The surface covered by this nanobody lay where a helix runs alongside the edge of a β-sheet, with exposed backbone and small hydrophobic side chains bordered by charged ones. It belongs to an acetolactate synthase 3 regulatory subunit domain protein from Maricaulaceae. Every structure and outcome here was computed, and none was measured.

Target sequence: MTDTIEIAFRPAEGSVLRLIGLVERRGFEVRGLDLPAMRPDADARLKLSVRSREPGRSLETLGAQIARTHGVIGVQTRPAQAIAEGAS

Starting nanobody: QVQLVESGGGSVQAGGSLRLSCAASGKTLSRLAVGWFRQAPGKEREGVAALSELFDRTYYADSVKGRFTVSLDNAKNTVYLQMNSLKPEDTALYYCAAFRYFDEPFSPSGGDIYWGQGTQVTVSA

The predicted pose of the binder on its target:
């Protein structure tokens, strides 16, 4: 059972490693990763499946921190027990 | 910076319809999550509907599903809320918001939340 984080970002040197590192440093274990091939002059996407190592870690707080990271365009998080409002 | 200007509020009888508009300047809404919130007197502000074209996602509160539709017009940089089958309990001050973070359930957070001034919707029995 994992939470999902989708990140849209402008690629730059070290961006992917920096994003993964941020997630891990905030106490979330990365359980899966999907990074479609990045193209010159195009926005990139990174999808992470994560699990909190401790109860009570806030996915919302992590998402907000990622959103403030340089080069990040937007972030969408989905808790493992996603509510069905608008998601199907 | 983003400026958001709501319009389209007003008074209507139960069963009626209204369309709210939120025009943005500064940043394009297609690269943000955008949504509508409302606050009735004596209640906490609640999320009504939101969309993210960036992630191809749409959210509606249970209380408005099937009655309200959120949409984005990229050419006008304007987000709309079509409200049909209005009920007295929909009476509230409606706010447009734009943000870079969108989770499920709908809960914008983070430092870059941009709010409009609000537009009043009043639904009489």
């Amino acid at each position: 059972m994992t939470d999902t984080i989708e990140i849209a970002f402008r690629p730059a040197e070290g961006s992917v490693l920096r994003l993964i590192g941020l997630v891990e440093r905030r106490g979330f274990e990365v359980r899966g990763l999907d990074l479609p091939a990045m193209r010159p002059d195009a926005d990139a996407r990174l999808k992470l499946s994560v699990r909190s190592r401790e109860p009570g870690r806030s996915l919302e707080t992590l998402g907000a921190q990622i959103a403030r990271t340089h080069g990040v365009i937007g972030v969408q998080t989905r808790p493992a027990q996603a509510i069905a409002e608008g998601a199907s | 910076q983003v400026q958001l200007v709501e319009s389209g509020g007003g008074s209507v009888q139960a069963g009626g319809s209204l369309r709210l508009s939120c025009a943005a300047s500064g940043k394009t809404l297609s690269r943000l999550a955008v949504g509508w919130f409302r606050q009735a007197p004596g209640k906490e502000r609640e999320g009504v509907a939101a969309l993210s074209e960036l992630f191809d996602r749409t959210y509606y509160a249970d209380s408005v599903k099937g009655r309200f539709t959120v949409s984005l017009d990229n050419a006008k940089n304007t987000v709309y809320l079509q409200m049909n089958s209005l009920k007295p309990e929909d009476t509230a001050l409606y706010y447009c918001a734009a943000f870079r973070y969108f989770d499920e359930p709908f809960s914008p957070s983070g430092g870059d939340i941009y709010w409009g001034q609000g537009t009043q919707v009043t639904v009489s029995a």

Residues are numbered sequentially along each chain, not by an antibody scheme. At the start, the binder's CDR3 lay along a target strand, with R100, F102 and E104 making backbone hydrogen bonds to target V75 and T77. From CDR2, L54 and F55 covered the sheet around target A8, while R31 in CDR1 formed a salt bridge with target D43. A script chose the changes, and each variant was built on and compared with the working design, the best one up to that point.

## Variant 1: R57P and F102Y

Combining R57P with F102Y gave a poorer predicted binder. Binder R57 had sat near the like charge of target R78, while F102 had paired with the backbone of target V75 and T77 and leaned on Q76. The variant could not be placed reliably. Proline may have distorted CDR2, or the added hydroxyl may have fitted badly, and neither change was kept.

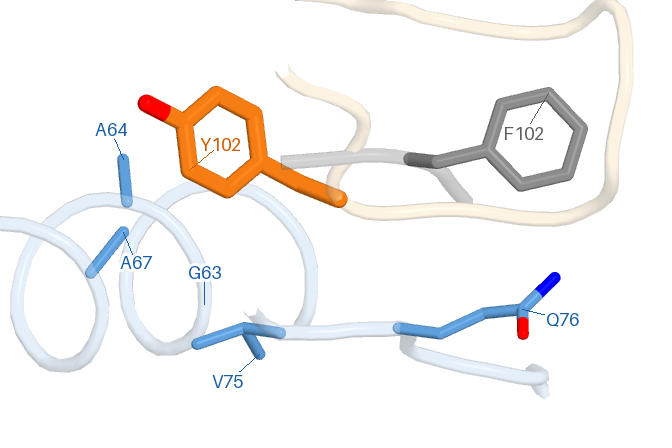
F102Y near target V75 and Q76, with the old side chain in gray, the new one in orange and target residues in blue. Each close-up shows one of several predicted models, with close polar atoms joined by dashes; the text follows the consensus of the predictions, so the two can differ.

## Variant 2: R31M and R100Y

With R31M and R100Y, the modelled interaction got weaker, so the starting design stayed. Binder R31 had been close to target R10, a possible repulsion, but had also paired with D43. R100 had hydrogen-bonded to the backbone of target V72 and I73. No trustworthy pose emerged, perhaps because methionine and tyrosine could not replace those polar contacts.

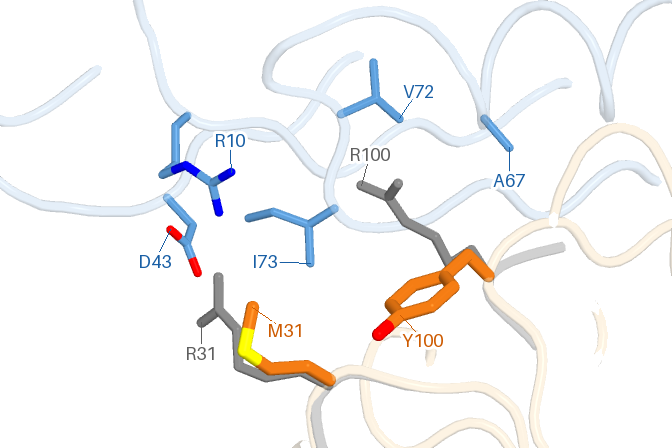
R31M and R100Y laid onto the earlier pose, near target R10, D43, V72 and I73.

## Variant 3: F102W and D103T

F102W and D103T made a better predicted binder, which became the working design. Binder D103 had held a negative charge near target E60. The neutral threonine instead hydrogen-bonded to target T77 and packed against it and P79. W102 made a backbone hydrogen bond to target Q76 in place of the earlier strand pairing. Relief of repulsion was a plausible reason, though the tryptophan's share could not be separated.

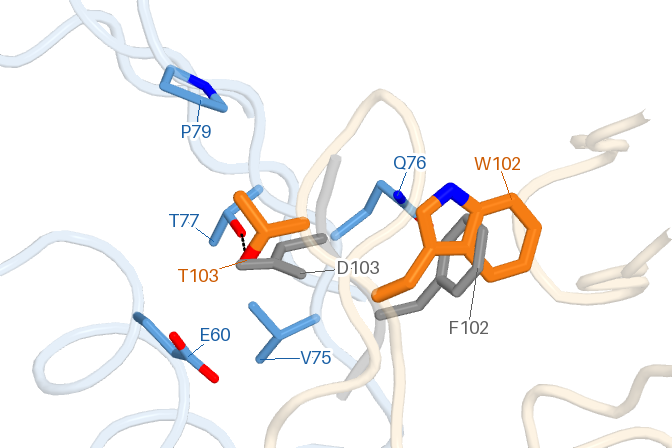
F102W and D103T beside target E60, Q76, T77 and P79.

## Variant 4: F55A

F55A on its own was expected to hurt badly and was dropped. The binder's phenyl ring had spanned two target strands, touching E6, I7 and A8 on one and G74, V75 and Q76 on the other. With alanine the model found no convincing complex, probably because a methyl group leaves most of that patch uncovered.

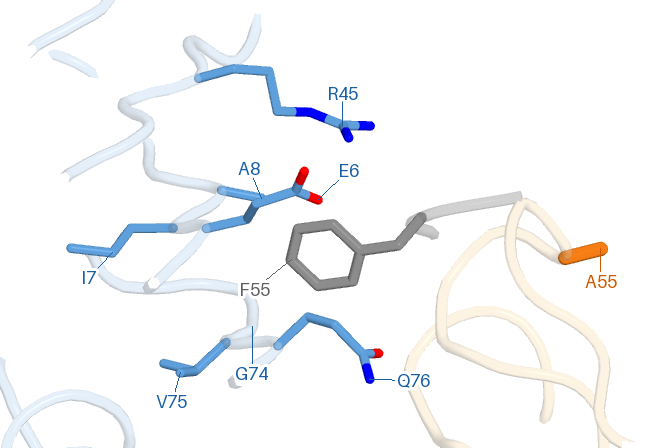
F55A laid onto the earlier pose, over target E6, A8, G74 and Q76.

## Variant 5: P105L

By the model, P105L left the nanobody far less likely to bind, and proline was retained. This CDR3 residue had touched only target E85, near the chain's end, which hardly explained the loss of a reliable pose. Proline restricts the backbone, so it may have helped shape the loop just beyond the paired strand.

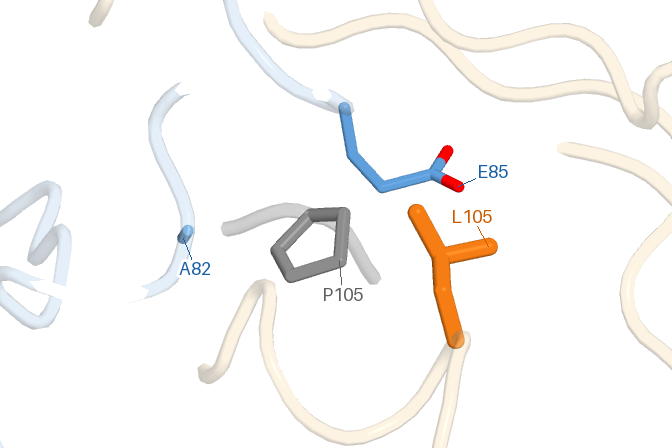
P105L laid onto the earlier pose, near target A82 and E85.

## Variant 6: F55Y and Y101H

The pair F55Y and Y101H produced a much poorer predicted binder and was discarded. Binder Y101 had lain between target helix and strand, against G63, A64, V75 and T77, with hydrogen bonds to the backbone of E60 and A64. Histidine has less reach, and tyrosine at 55 added a hydroxyl to a closely packed ring. Without a dependable pose, either could have been responsible.

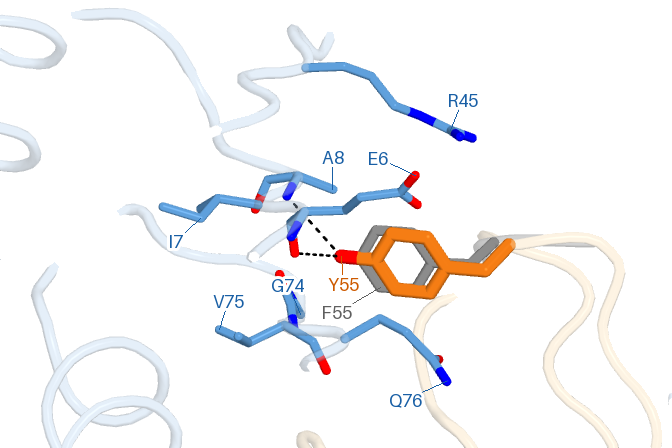
F55Y among target E6, A8, R45 and Q76.

## Variant 7: T103D and E104D

The modelled interaction became far weaker with T103D and E104D, and neither was adopted. Binder T103 had hydrogen-bonded to target T77, while E104 had paired with that residue's backbone and formed a salt bridge with target R78. The variant had no settled placement. It presumably restored the repulsion with target E60, and the shorter acid at 104 may have reached R78 less easily.

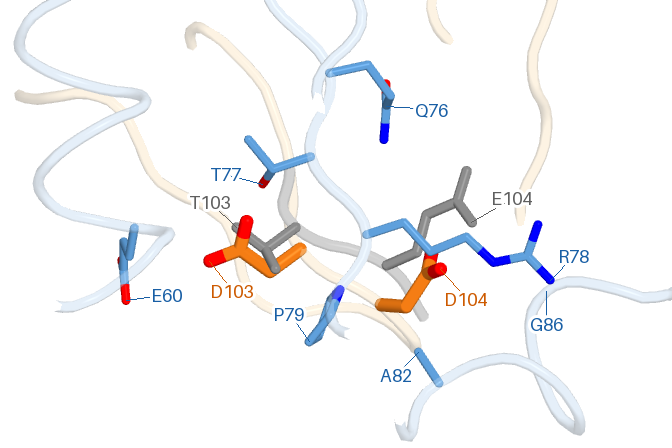
T103D and E104D laid onto the earlier pose, with target E60, T77, R78 and P79.

## Variant 8: R100K and Y101Q

R100K with Y101Q strengthened the modelled interaction, and both were carried forward. In the working design, R100 had only grazed target A67. Lysine hydrogen-bonded to the backbone of target A67 and V72, lay against I73 and paired its own backbone with V75. Q101 still touched target G63 and V75 but lacked the tyrosine's hydrogen bonds. A compact amine may suit that cluster of carbonyls, although lysine was not tested alone.

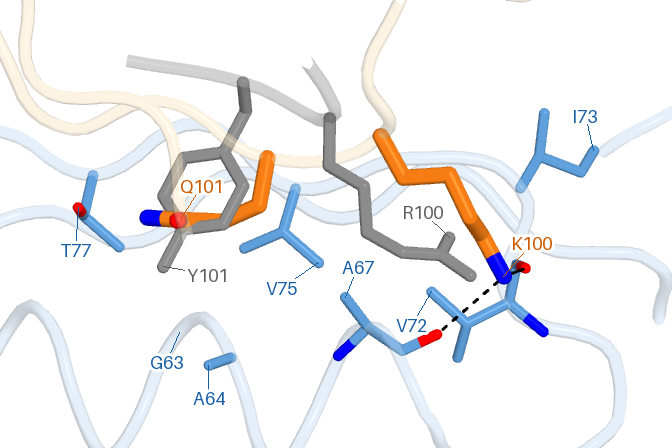
R100K and Y101Q with target G63, A67, V72, I73 and V75.

## Variant 9: F55S

F55S gave a far poorer predicted binder, so phenylalanine stayed. Serine is small and polar, with little to offer the patch around target A8 and G74 that the ring had covered. As with alanine, the model could not dock the variant with confidence, suggesting that the ring's broad surface mattered.

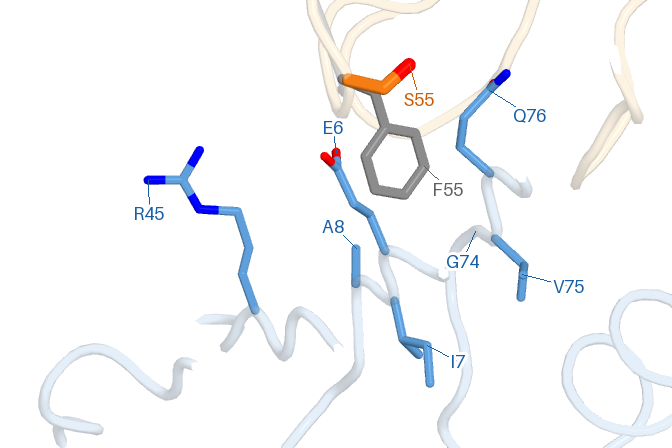
F55S facing target I7, A8, G74 and V75.

## Variant 10: F55Y and R57H

Together, F55Y and R57H were expected to hurt greatly and were set aside. Binder F55 had covered the sheet, and R57 had rested on target Q76 beside it. No credible pose remained to inspect. A second loss involving tyrosine at 55 cast suspicion on its hydroxyl, but again another change came with it.

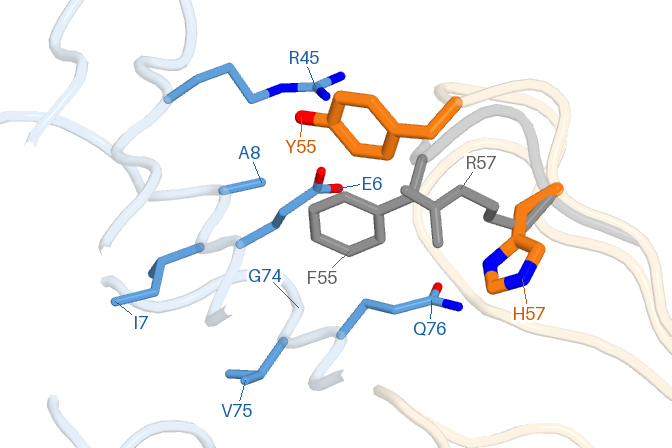
F55Y and R57H laid onto the earlier pose, near target E6, A8, R45 and Q76.

## Variant 11: F55Y and S107L

The variant carrying F55Y and S107L was less likely to bind, by the model, and was not kept. Y55 hydrogen-bonded to the backbone of target A8 and touched A8 and R45, giving up phenylalanine's wider coverage. Binder S107 had brushed target E60, whereas leucine found no steady partner.

Binder Q101 and W102 gained contacts, but T103 and E104 lost their hydrogen bonds to target T77. Accommodating the hydroxyl may have pulled CDR3 out of line.

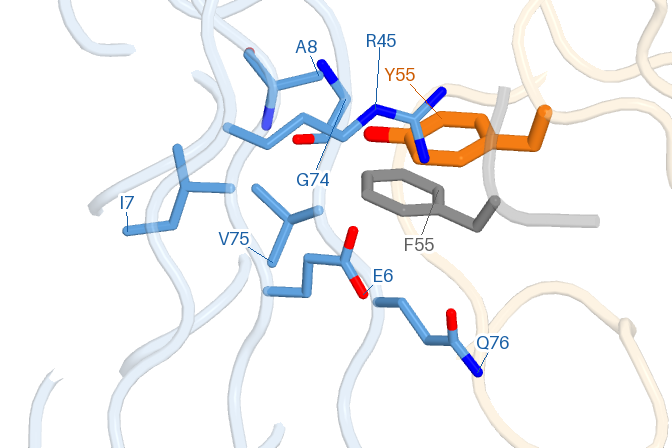
F55Y with target A8, R45, G74 and V75.

## Variant 12: F55R and R57H

F55R plus R57H weakened the modelled interaction, leaving the working design as it was. R55 made no lasting contact with the target, and H57 traded packing on target Q76 for glancing contact with E6 and R45. The binder shifted, bringing its E53 against target A8 and I73 and into a salt bridge with R45. That apparently did not repay the loss of the ring and of binder L54's backbone hydrogen bond to R45.

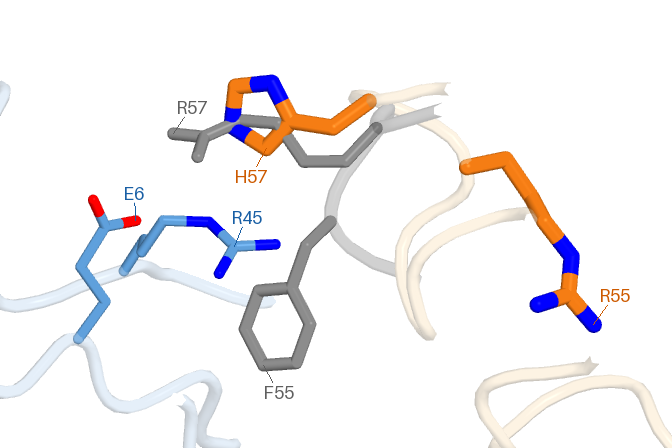
F55R and R57H near target E6 and R45, with the old binder laid onto the new pose.

## Variant 13: T58I and P108L

T58I and P108L were expected to help, and both entered the working design. Neither position touched the target steadily before or after, so their own contacts did not explain the result. Elsewhere, binder K100 gained packing against target A67, and binder D112 formed a salt bridge with target R68. The changes may have acted indirectly, through loop shape.

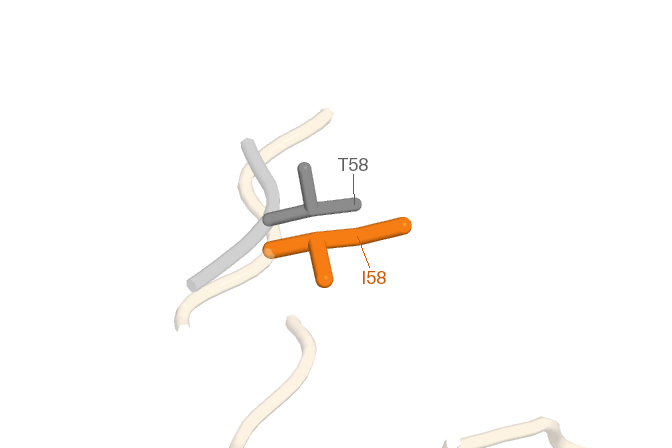
T58I, with no target residue close enough to be drawn.

## Variant 14: Q101K and P105I

After Q101K and P105I, the model rated binding far less likely, and the pair was rejected. Binder Q101 had nestled against target G63, A64, A67 and V75, while P105 had only skimmed target A82. The complex was too uncertain to read. Lysine may have put a charge against a largely nonpolar patch, but losing the proline could have sufficed, as with P105L.

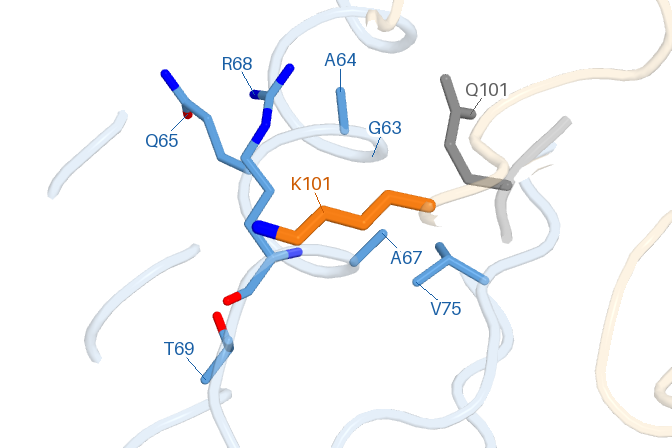
Q101K laid onto the earlier pose, beside target G63, A64, A67 and V75.

## Variant 15: P105N and D112Y

A poorer predicted binder came from P105N with D112Y, and neither was retained. Y112 lay against target A67 and R68 but could not keep the aspartate's salt bridge to R68. N105 lightly touched target E60 instead of A82. Binder T103 also lost its hold on target T77, and F55 its contact with target A8. The missing charge pair, a looser loop or both could have been the cause.

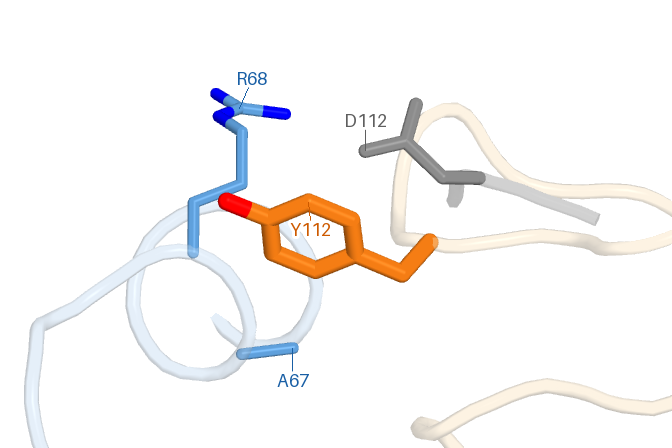
D112Y next to target A67 and R68.

## Variant 16: R57W

R57W alone made the nanobody more likely to bind, by the model, and was kept. The arginine had packed against target Q76 but sat near the positive charge of R78. Tryptophan scarcely touched Q76, so removing repulsion seemed a likelier explanation than added packing. The earlier proline and histidine also removed the charge, but differed in shape and came with other changes. Binder S107 gained a hydrogen bond to target E60, while binder F55, K100 and T103 each lost some packing.

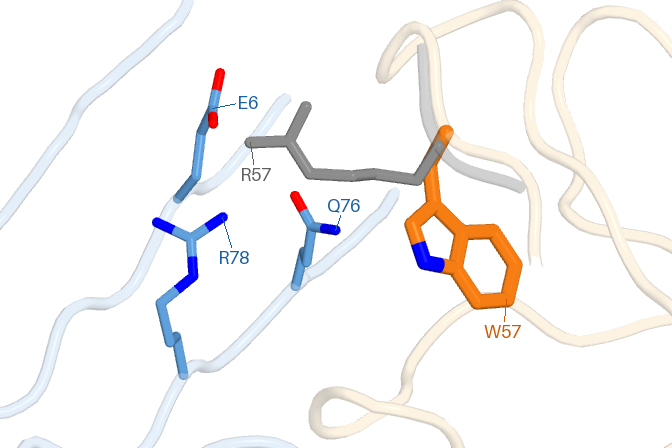
R57W near target E6, Q76 and R78.

## Variant 17: L54I and T103N

With L54I and T103N, the modelled interaction got much weaker, and both were dropped. I54 kept the backbone hydrogen bond to target R45 but lost leucine's packing on A8 and I73. N103 hydrogen-bonded to target E60 and T77 but no longer touched P79. Binder W57 and W102 gained hydrogen bonds to target Q76, while S107 lost its bond to E60. The new polar contacts apparently could not replace the nonpolar fit.

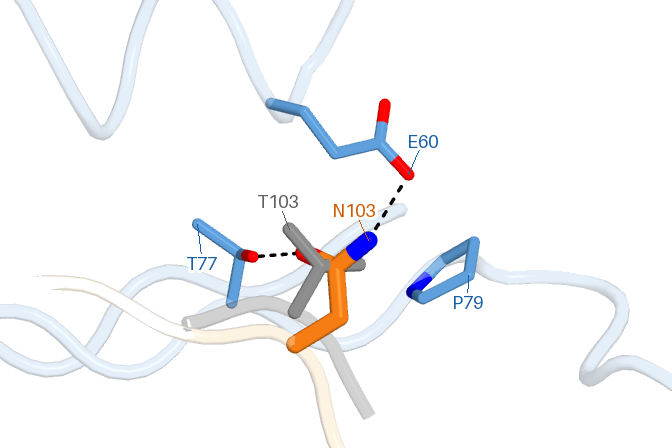
T103N among target E60, T77 and P79.

## What this target wants from a binder

The best design was variant 16, a far better predicted binder than the start, with a confidently modelled interface. It carried R57W, T58I, R100K, Y101Q, F102W, D103T and P108L.

Final nanobody: QVQLVESGGGSVQAGGSLRLSCAASGKTLSRLAVGWFRQAPGKEREGVAALSELFDWIYYADSVKGRFTVSLDNAKNTVYLQMNSLKPEDTALYYCAAFKQWTEPFSLSGGDIYWGQGTQVTVSA

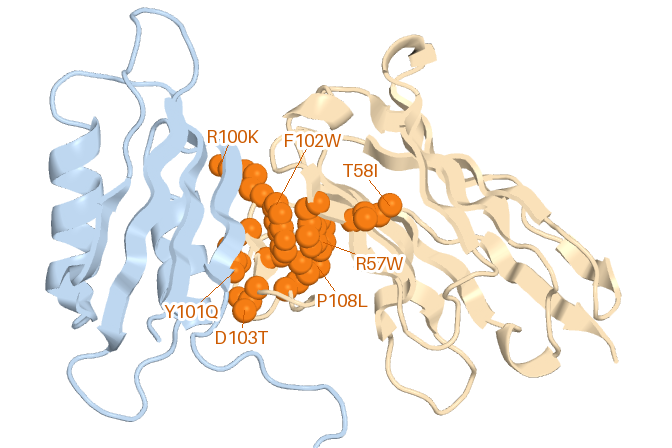
The whole final complex, with the target in pale blue, the binder in pale orange and side chains that differ from the start as orange spheres.

The predictions favored a CDR3 that paired its backbone with target V75 and T77 through binder positions 100, 102 and 104. The preferred side chains were lysine at 100 for the backbone of target A67 and V72, neutral glutamine at 101 against the helix, tryptophan at 102 over Q76 and threonine at 103 beside E60 and P79. Binder E104 and D112 supplied acids for target R78 and R68, and binder R31 a base for D43. These preferences came from paired changes, so their individual weights remained uncertain.

In CDR2, the model favored phenylalanine at 55 across the sheet, leucine at 54 on target A8 and I73, and tryptophan over arginine at 57. The clearest things to avoid were shrinking F55 and replacing P105 with leucine, and every other variant altering either position also fared worse. More tentatively, the predictions argued against like charges near target E60 and R78, and against trading nonpolar packing for extra hydrogen bonds.